# Designing a minibinder against a bacterial 4Fe-4S cluster binding protein

The target was a bacterial 4Fe-4S cluster binding protein: MNYRFVVDPSLCTGCRTCELACAFSHSKNLKPGKSRIYPLAHAKDKYVPVTCLQCNDAACVKSCFFDALKRNEDTGAIELNMDRCVKCRACVAACPFGCALIDDIHDEVVKCDLCKGDPACAHFCPTKALRYTRLPI

The starting minibinder was: LRELKREMLRLADKLKEREFRRMSRRTVRQIARQAEEGLISEEQVRKHYRRLGEFYERIAAAQ

Here is the predicted structure of the unmutated complex.
């Protein structure tokens, strides 16, 4: 059985509550983390929430020479191990979707980890444009 | 709706951390803009602001 992070752009209003929720969930020392999700305007008043696709054949994983990126098979998220990461930013350059990011406040490379199976952005989305759900068997 | 927007901005300004305040004010203004352009109803604005207010309380409790 698999959990999937689902994005429905037709329900997105561009309110950016997801950015606030993500920044809070990844805060350190009372400072917000870099948001790993953001609504991108693709036409007047039309938005697509952009976040990591948790790719099966992930360019970020292939780019890492330090084995810092590994899939969590329980959540489906590719997670960054900060103990192995040397901040070289190869994964930031490699991601074709711009979903590996630099957190300038905490001096870290970051990407979405699905909040380890409890995505705050989906929890606080007022239109449910963002959902994290178990697929039917 | 203008008074509700002003109330939400006042709540955002009570957040102690500067970046949370900035991000929160941005969200309040975006929701207001959508309403001013007729893209969401007054009922939807109130729902968005209610969720945002619940979230502000969680941020404040962590500070």
């Amino acid at each position: 059985m698999n959990y999937r992070f689902v994005v429905d752009p037709s329900l997105c209003t561009g309110c950016r509550t997801c950015e606030l929720a993500c920044a809070f969930s990844h805060s350190k020392n009372l400072k917000p983390g870099k948001s790993r999700i953001y609504p991108l305007a693709h036409a007047k008043d039309k938005y697509v929430p952009v976040t990591c696709l948790q790719c099966n054949d992930a360019a970020c994983v292939k780019s890492c020479f330090f084995d810092a990126l590994k899939r969590n098979e329980d959540t489906g998220a590719i997670e960054l191990n900060m103990d192995r990461c040397v901040k070289c930013r190869a994964c930031v350059a490699a991601c074709p979707f711009g979903c590996a990011l630099i957190d300038d406040i905490h001096d870290e490379v970051v990407k979405c980890d699905l909040c380890k199976g409890d995505p705050a952005c989906a929890h606080f989305c007022p239109t449910k444009a963002l959902r994290y759900t178990r697929l039917p068997i | 709706l203008r008074e509700l927007k002003r109330e939400m901005l006042r709540l955002a300004d009570k957040l102690k951390e500067r970046e949370f305040r900035r991000m929160s004010r941005r969200t309040v203004r975006q929701i207001a803009r959508q309403a001013e352009e007729g893209l969401i109803s007054e009922e939807q604005v109130r729902k968005h602001y209610r969720r945002l207010g619940e979230f502000y309380e969680r941020i404040a409790a962590a500070q």

All structures here, and every gain, loss or neutral result, were computed rather than measured.

## Helix 2 and the target's C15 and L20

Predicted affinity following S24M turned out higher. This serine in the binder's helix 2 had only grazed target L20, whereas methionine packed against it, probably giving the leucine a better hydrophobic partner. Although binder F20 lost its own contact with that leucine, the variant became the current lead.

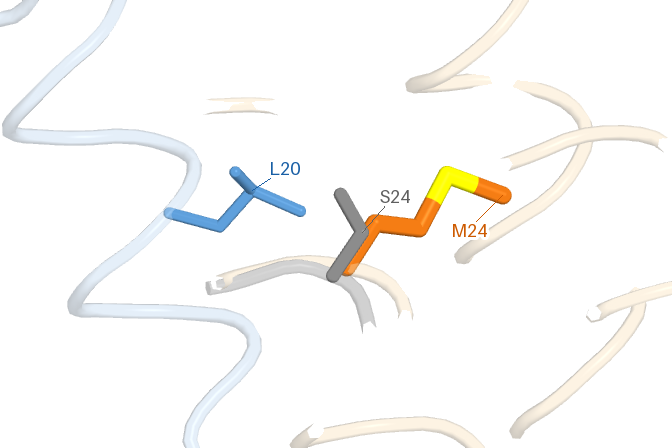
S24M beside target L20, with the old side chain gray, the new one orange and target residues blue. Dashes in these pictures mark polar contacts in a single prediction; some don't hold up in repeat predictions, and the text doesn't count them.

Combining F20V, I31Y and I40V greatly weakened predicted affinity. Binder F20 had rested against target A23, F24 and P32, and I31 against target C15, while loop residue I40 skimmed target T13. No reliable bound structure emerged, so the blame could not be divided.

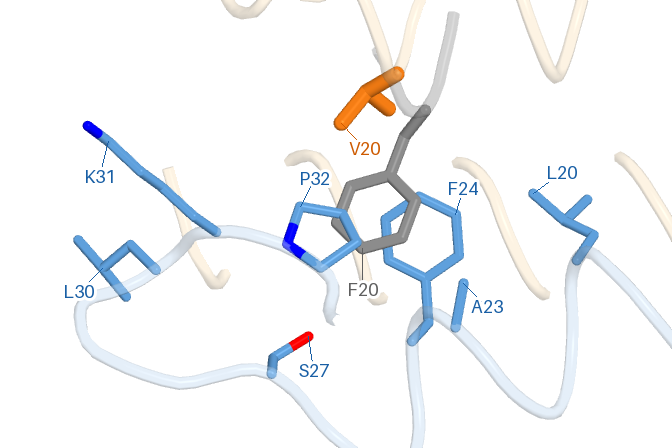
F20V with target A23, F24 and P32.

The I31W mutant was expected to bind less avidly than the current lead. Tryptophan kept target C15, reached target T17 and P126, and hydrogen-bonded to the threonine. However, binder M24, T27 and Q30 each lost an interaction, suggesting that the bulky ring unsettled the seating of helix 2.

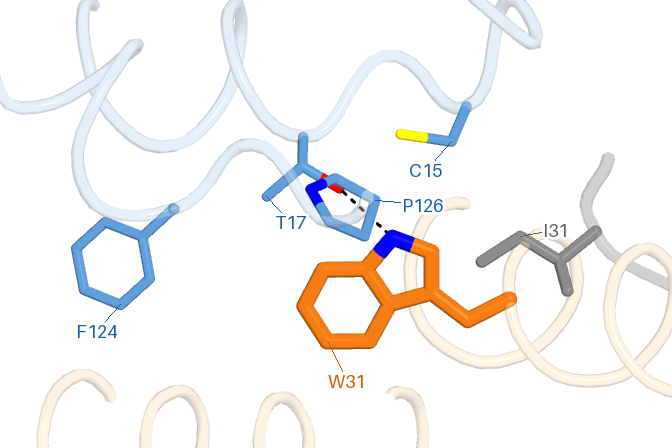
I31W with target C15, T17 and P126.

## The hydrophobic patch and its charged neighbours

Per the model, F55Y in helix 3 lowered affinity. Tyrosine retained the packing against target L20, A21, F24 and F124 and added a hydrogen bond to that alanine's backbone. Placing a hydroxyl in such greasy surroundings may have cost more than the bond repaid.

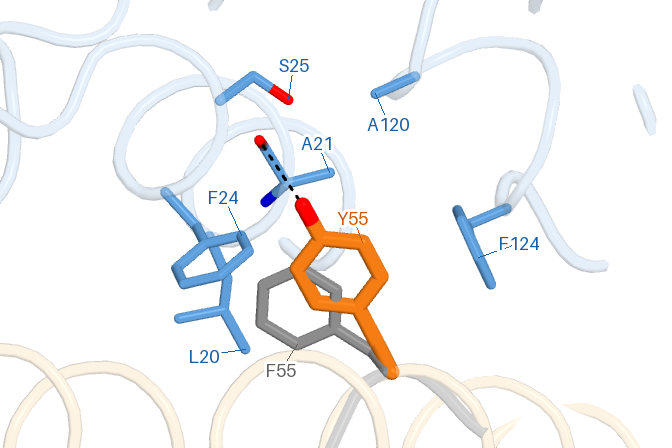
F55Y with target L20, A21, F24 and F124.

Computed affinity after R26T was essentially unchanged, and the lead kept arginine. That helix 2 residue had formed a salt bridge with target E19 while lying against the like-charged target R16. Threonine preserved only the packing, so losing both attraction and repulsion may have evened out.

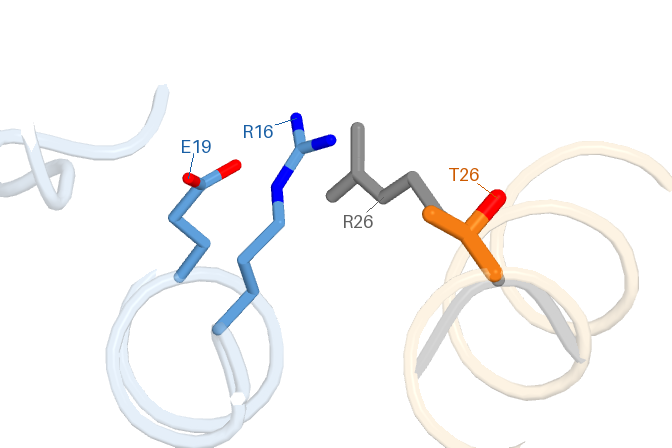
R26T with target R16 and E19.

Together, M23I, R26K and E54K sharply weakened modelled affinity. Binder M23 had lain across target E19, L20 and A23, R26 had paired with target E19, and E54 had hardly reached target F124. Branched isoleucine might fit less well than flexible methionine, but without a dependable complex that remained a guess.

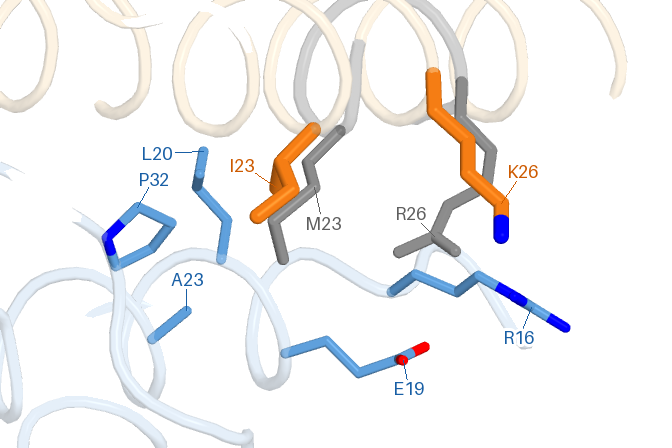
M23I and R26K with target R16, E19, L20 and A23.

The variant with I31K, L39M and L52Y was predicted to bind far less avidly than the current lead. Binder I31 had contacted target C15, L39 had met target D45, and L52 had brushed target T17 and L20. A charge at hydrophobic position 31 was one suspect, though the new contacts were too uncertain to read.

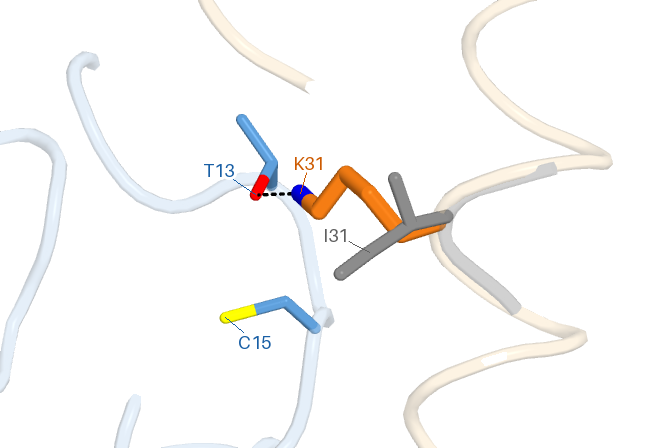
I31K with target T13 and C15.

## The target loops at P126 and P32

According to the model, E19D, K47E and R51A together boosted affinity greatly. Binder position 19 still touched target P32. In helix 3, positions 47 and 51 gave up hydrogen bonds to the backbones of target P126 and H123, respectively, but both stayed against the proline. Binder E54 gained a hydrogen bond to target H123, and F20 reached target S27 and K31. Removing long, positive side chains may have let the binder settle better, although no mutation was tested alone. All three entered the current lead.

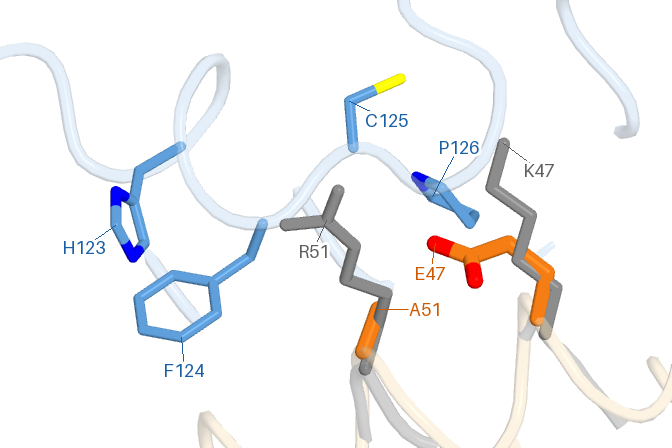
R51A and K47E with target H123, F124 and P126.

Predicted affinity following F20E came out far lower. Phenylalanine had spanned target A23, F24, S27, L30, K31 and P32, of which glutamate kept only F24 and P32. A carboxylate was probably a poor match for this largely nonpolar surface.

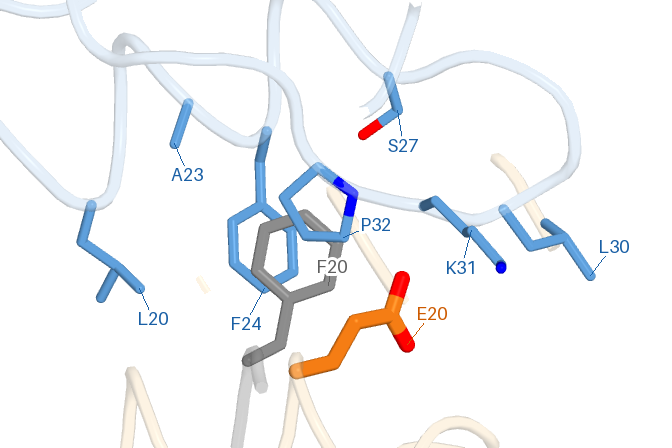
F20E with target A23, F24, K31 and P32.

The set E17A, A51E and F55L severely weakened computed affinity. Binder E17 had touched target P32, A51 had sat against target P126, and F55 had filled the patch around target L20 and F124. The variant could not be placed with confidence, leaving the cause open.

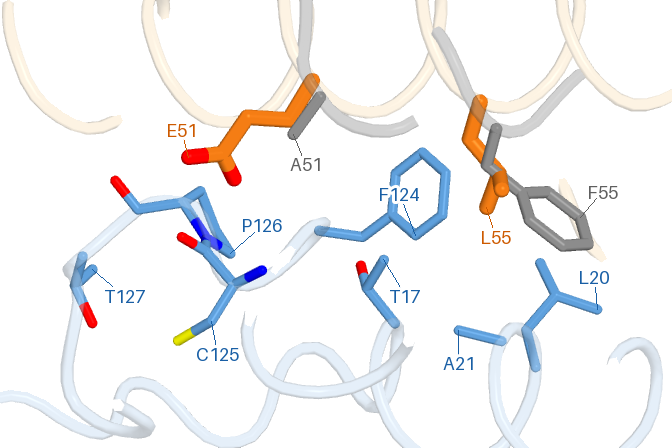
F55L and A51E, laid onto the earlier design's pose, with target L20, F124 and P126.

## The target surface around F24 and F124

The mutant carrying E54D, F55Q and I59N was expected to bind less tightly than the current lead. All three helix 3 positions kept their packing partners, and glutamine bonded to the backbone of target A21, but the shorter aspartate lost the hydrogen bond to target H123. That loss, or the new polar amides against hydrophobic residues, could have been responsible.

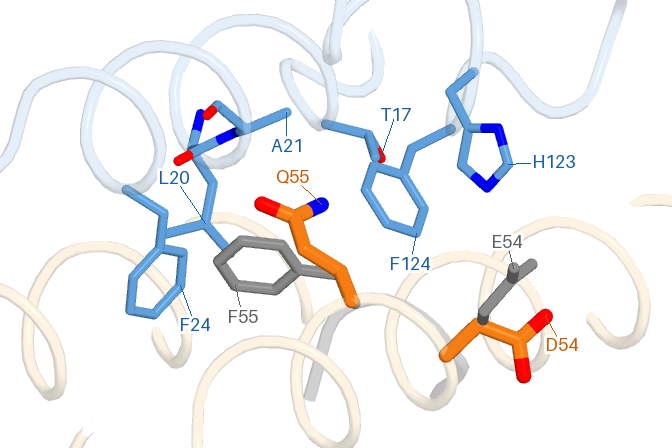
F55Q and E54D with target A21, H123 and F124.

Per the model, F55L alone raised affinity, and it joined the current lead. Leucine held target L20, A21 and F124 but released target F24, while binder I59 gained target L20 and binder R33 bonded to target Y47. A smaller hydrophobe may have allowed a snugger fit. In hindsight, the earlier setback involving F55L probably came from E17A, A51E or the combination.

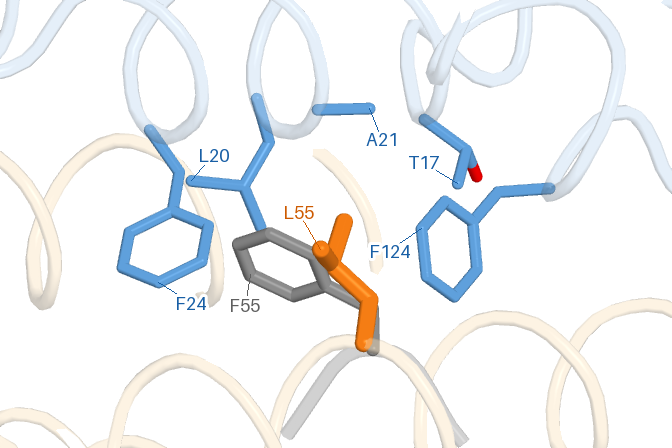
F55L with target L20, A21, F24 and F124.

Modelled affinity after F20I stayed about level, so phenylalanine remained. Isoleucine lost target A23 and K31 but still covered target L20, F24 and P32. Apparently a sizeable hydrophobe sufficed here, even without a ring.

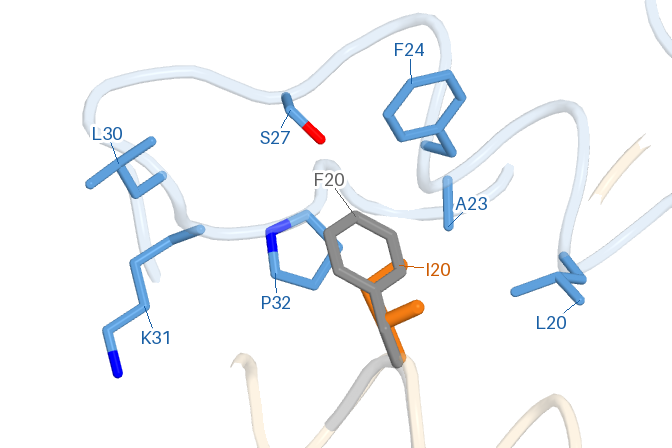
F20I with target L20, F24 and P32.

Introducing F20V, R26Y and H48N weakened predicted affinity. Valine retained only target P32, and tyrosine hydrogen-bonded to target R16. Asparagine stayed against target P126 but lost histidine's packing with target T13 and C15, along with its bond to that threonine. Reduced coverage at either shortened side chain could explain the decline.

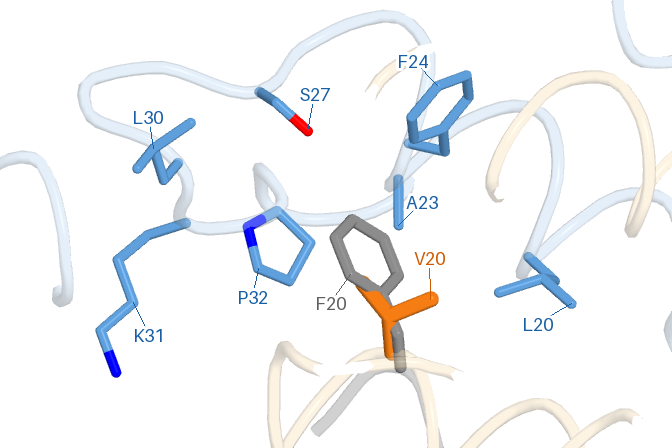
F20V with target L20, A23, F24 and P32.

The R26E, L55H and I59V variant was predicted to bind much less avidly than the current lead. Despite its complementary charge, glutamate scarcely met target R16, which arginine had lain against. Histidine added target F24 to leucine's contacts, while valine lost target L20. Extra polarity and thinner packing at the hydrophobic patch were both plausible causes.

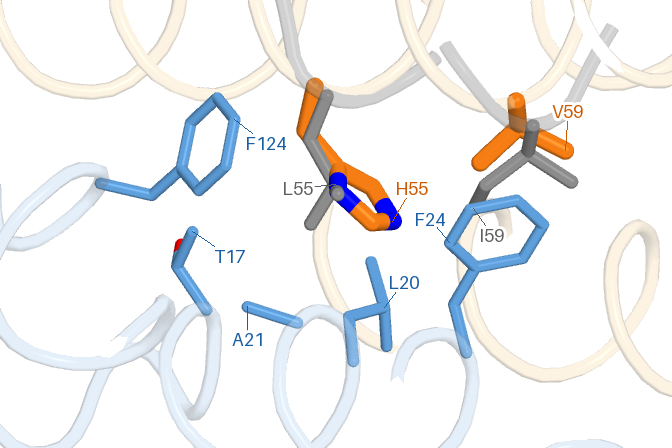
L55H and I59V with target L20, F24 and F124.

## The target loops at D45, T13 and P32

In the model, E37L made little difference to affinity and was not kept. This helix 2 glutamate had sat near the like-charged target D45, which leucine only brushed. Any relief from repulsion may have been offset by the hydrogen bonds lost at binder T27 and R33.

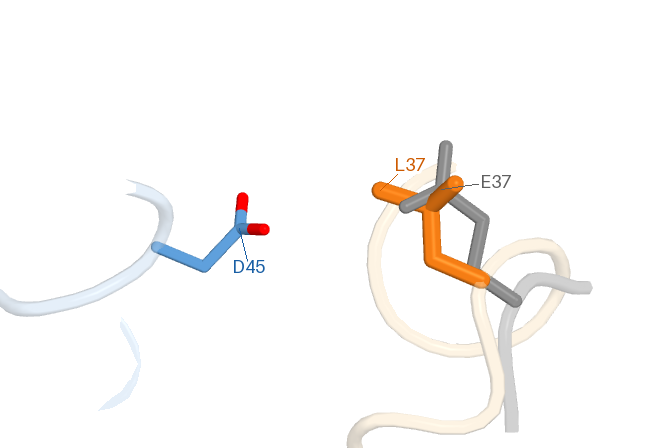
E37L with target D45.

Computed affinity following R33K, H48I and A51Y turned out much lower. Lysine preserved neither arginine's salt bridge to target D45 nor its hydrogen bond to target Y47, and isoleucine lost histidine's hold on target T13. Tyrosine extended beyond target P126 to F124 and C125. The missing polar links, or crowding at position 51, may have driven the drop.

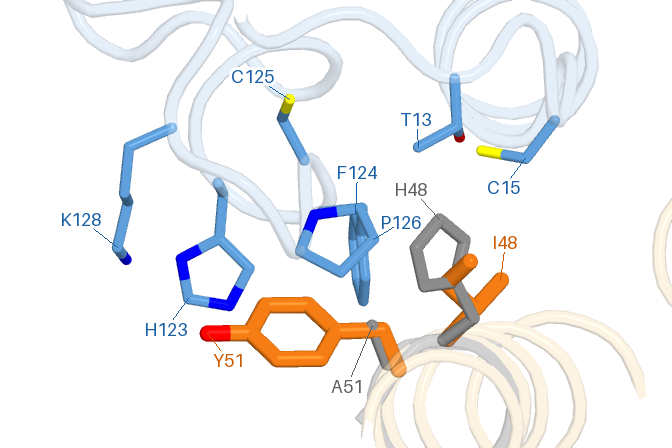
H48I and A51Y with target T13, C15, F124 and P126.

As for E17S, it left predicted affinity about where it was and was not adopted. The binder's loop glutamate had leaned on target P32, whereas serine made only glancing contact with target L30 and P32, suggesting that this position contributed little.

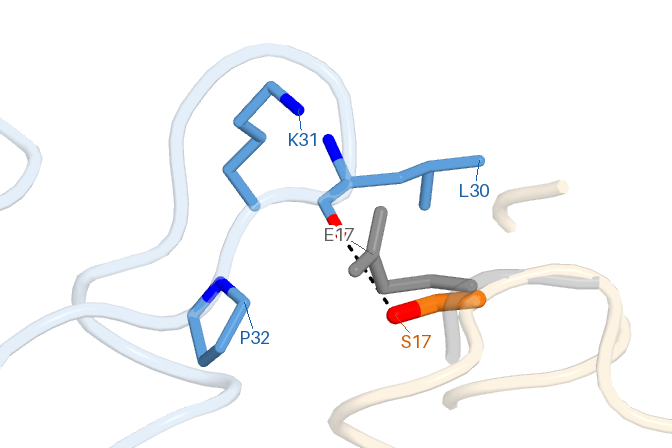
E17S with target L30, K31 and P32.

## What this target wants from a binder

The best design carried E19D, S24M, K47E, R51A and F55L, and was predicted to bind far better than the start: LRELKREMLRLADKLKERDFRRMMRRTVRQIARQAEEGLISEEQVREHYRALGELYERIAAAQ

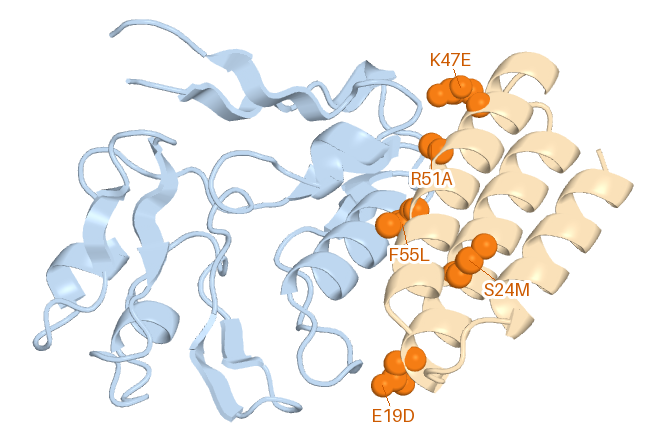
The final complex, with the target pale blue, the binder pale orange and side chains that differ from the start as orange spheres.

The predictions favored hydrophobic cover over target L20, A21, F24 and F124, supplied by binder positions 20, 23, 24, 55 and 59. Single mutations supported phenylalanine or isoleucine at 20, methionine at 24 and leucine at 55. Beside target C15, they favored isoleucine over tryptophan at binder position 31.

Around that core, the best model linked binder H48 to target T13, binder R33 to target D45 and Y47, and binder E54 to target H123, with binder E47 and a small A51 against target P126. These positions changed only in combinations, so their individual importance was less certain. Binder positions 17, 26 and 37 each tolerated a substitution.

The predictions argued against a negative charge at binder position 20, polar groups at 55 and extra bulk at 31. At the latter two, even a new hydrogen bond came with lower predicted affinity.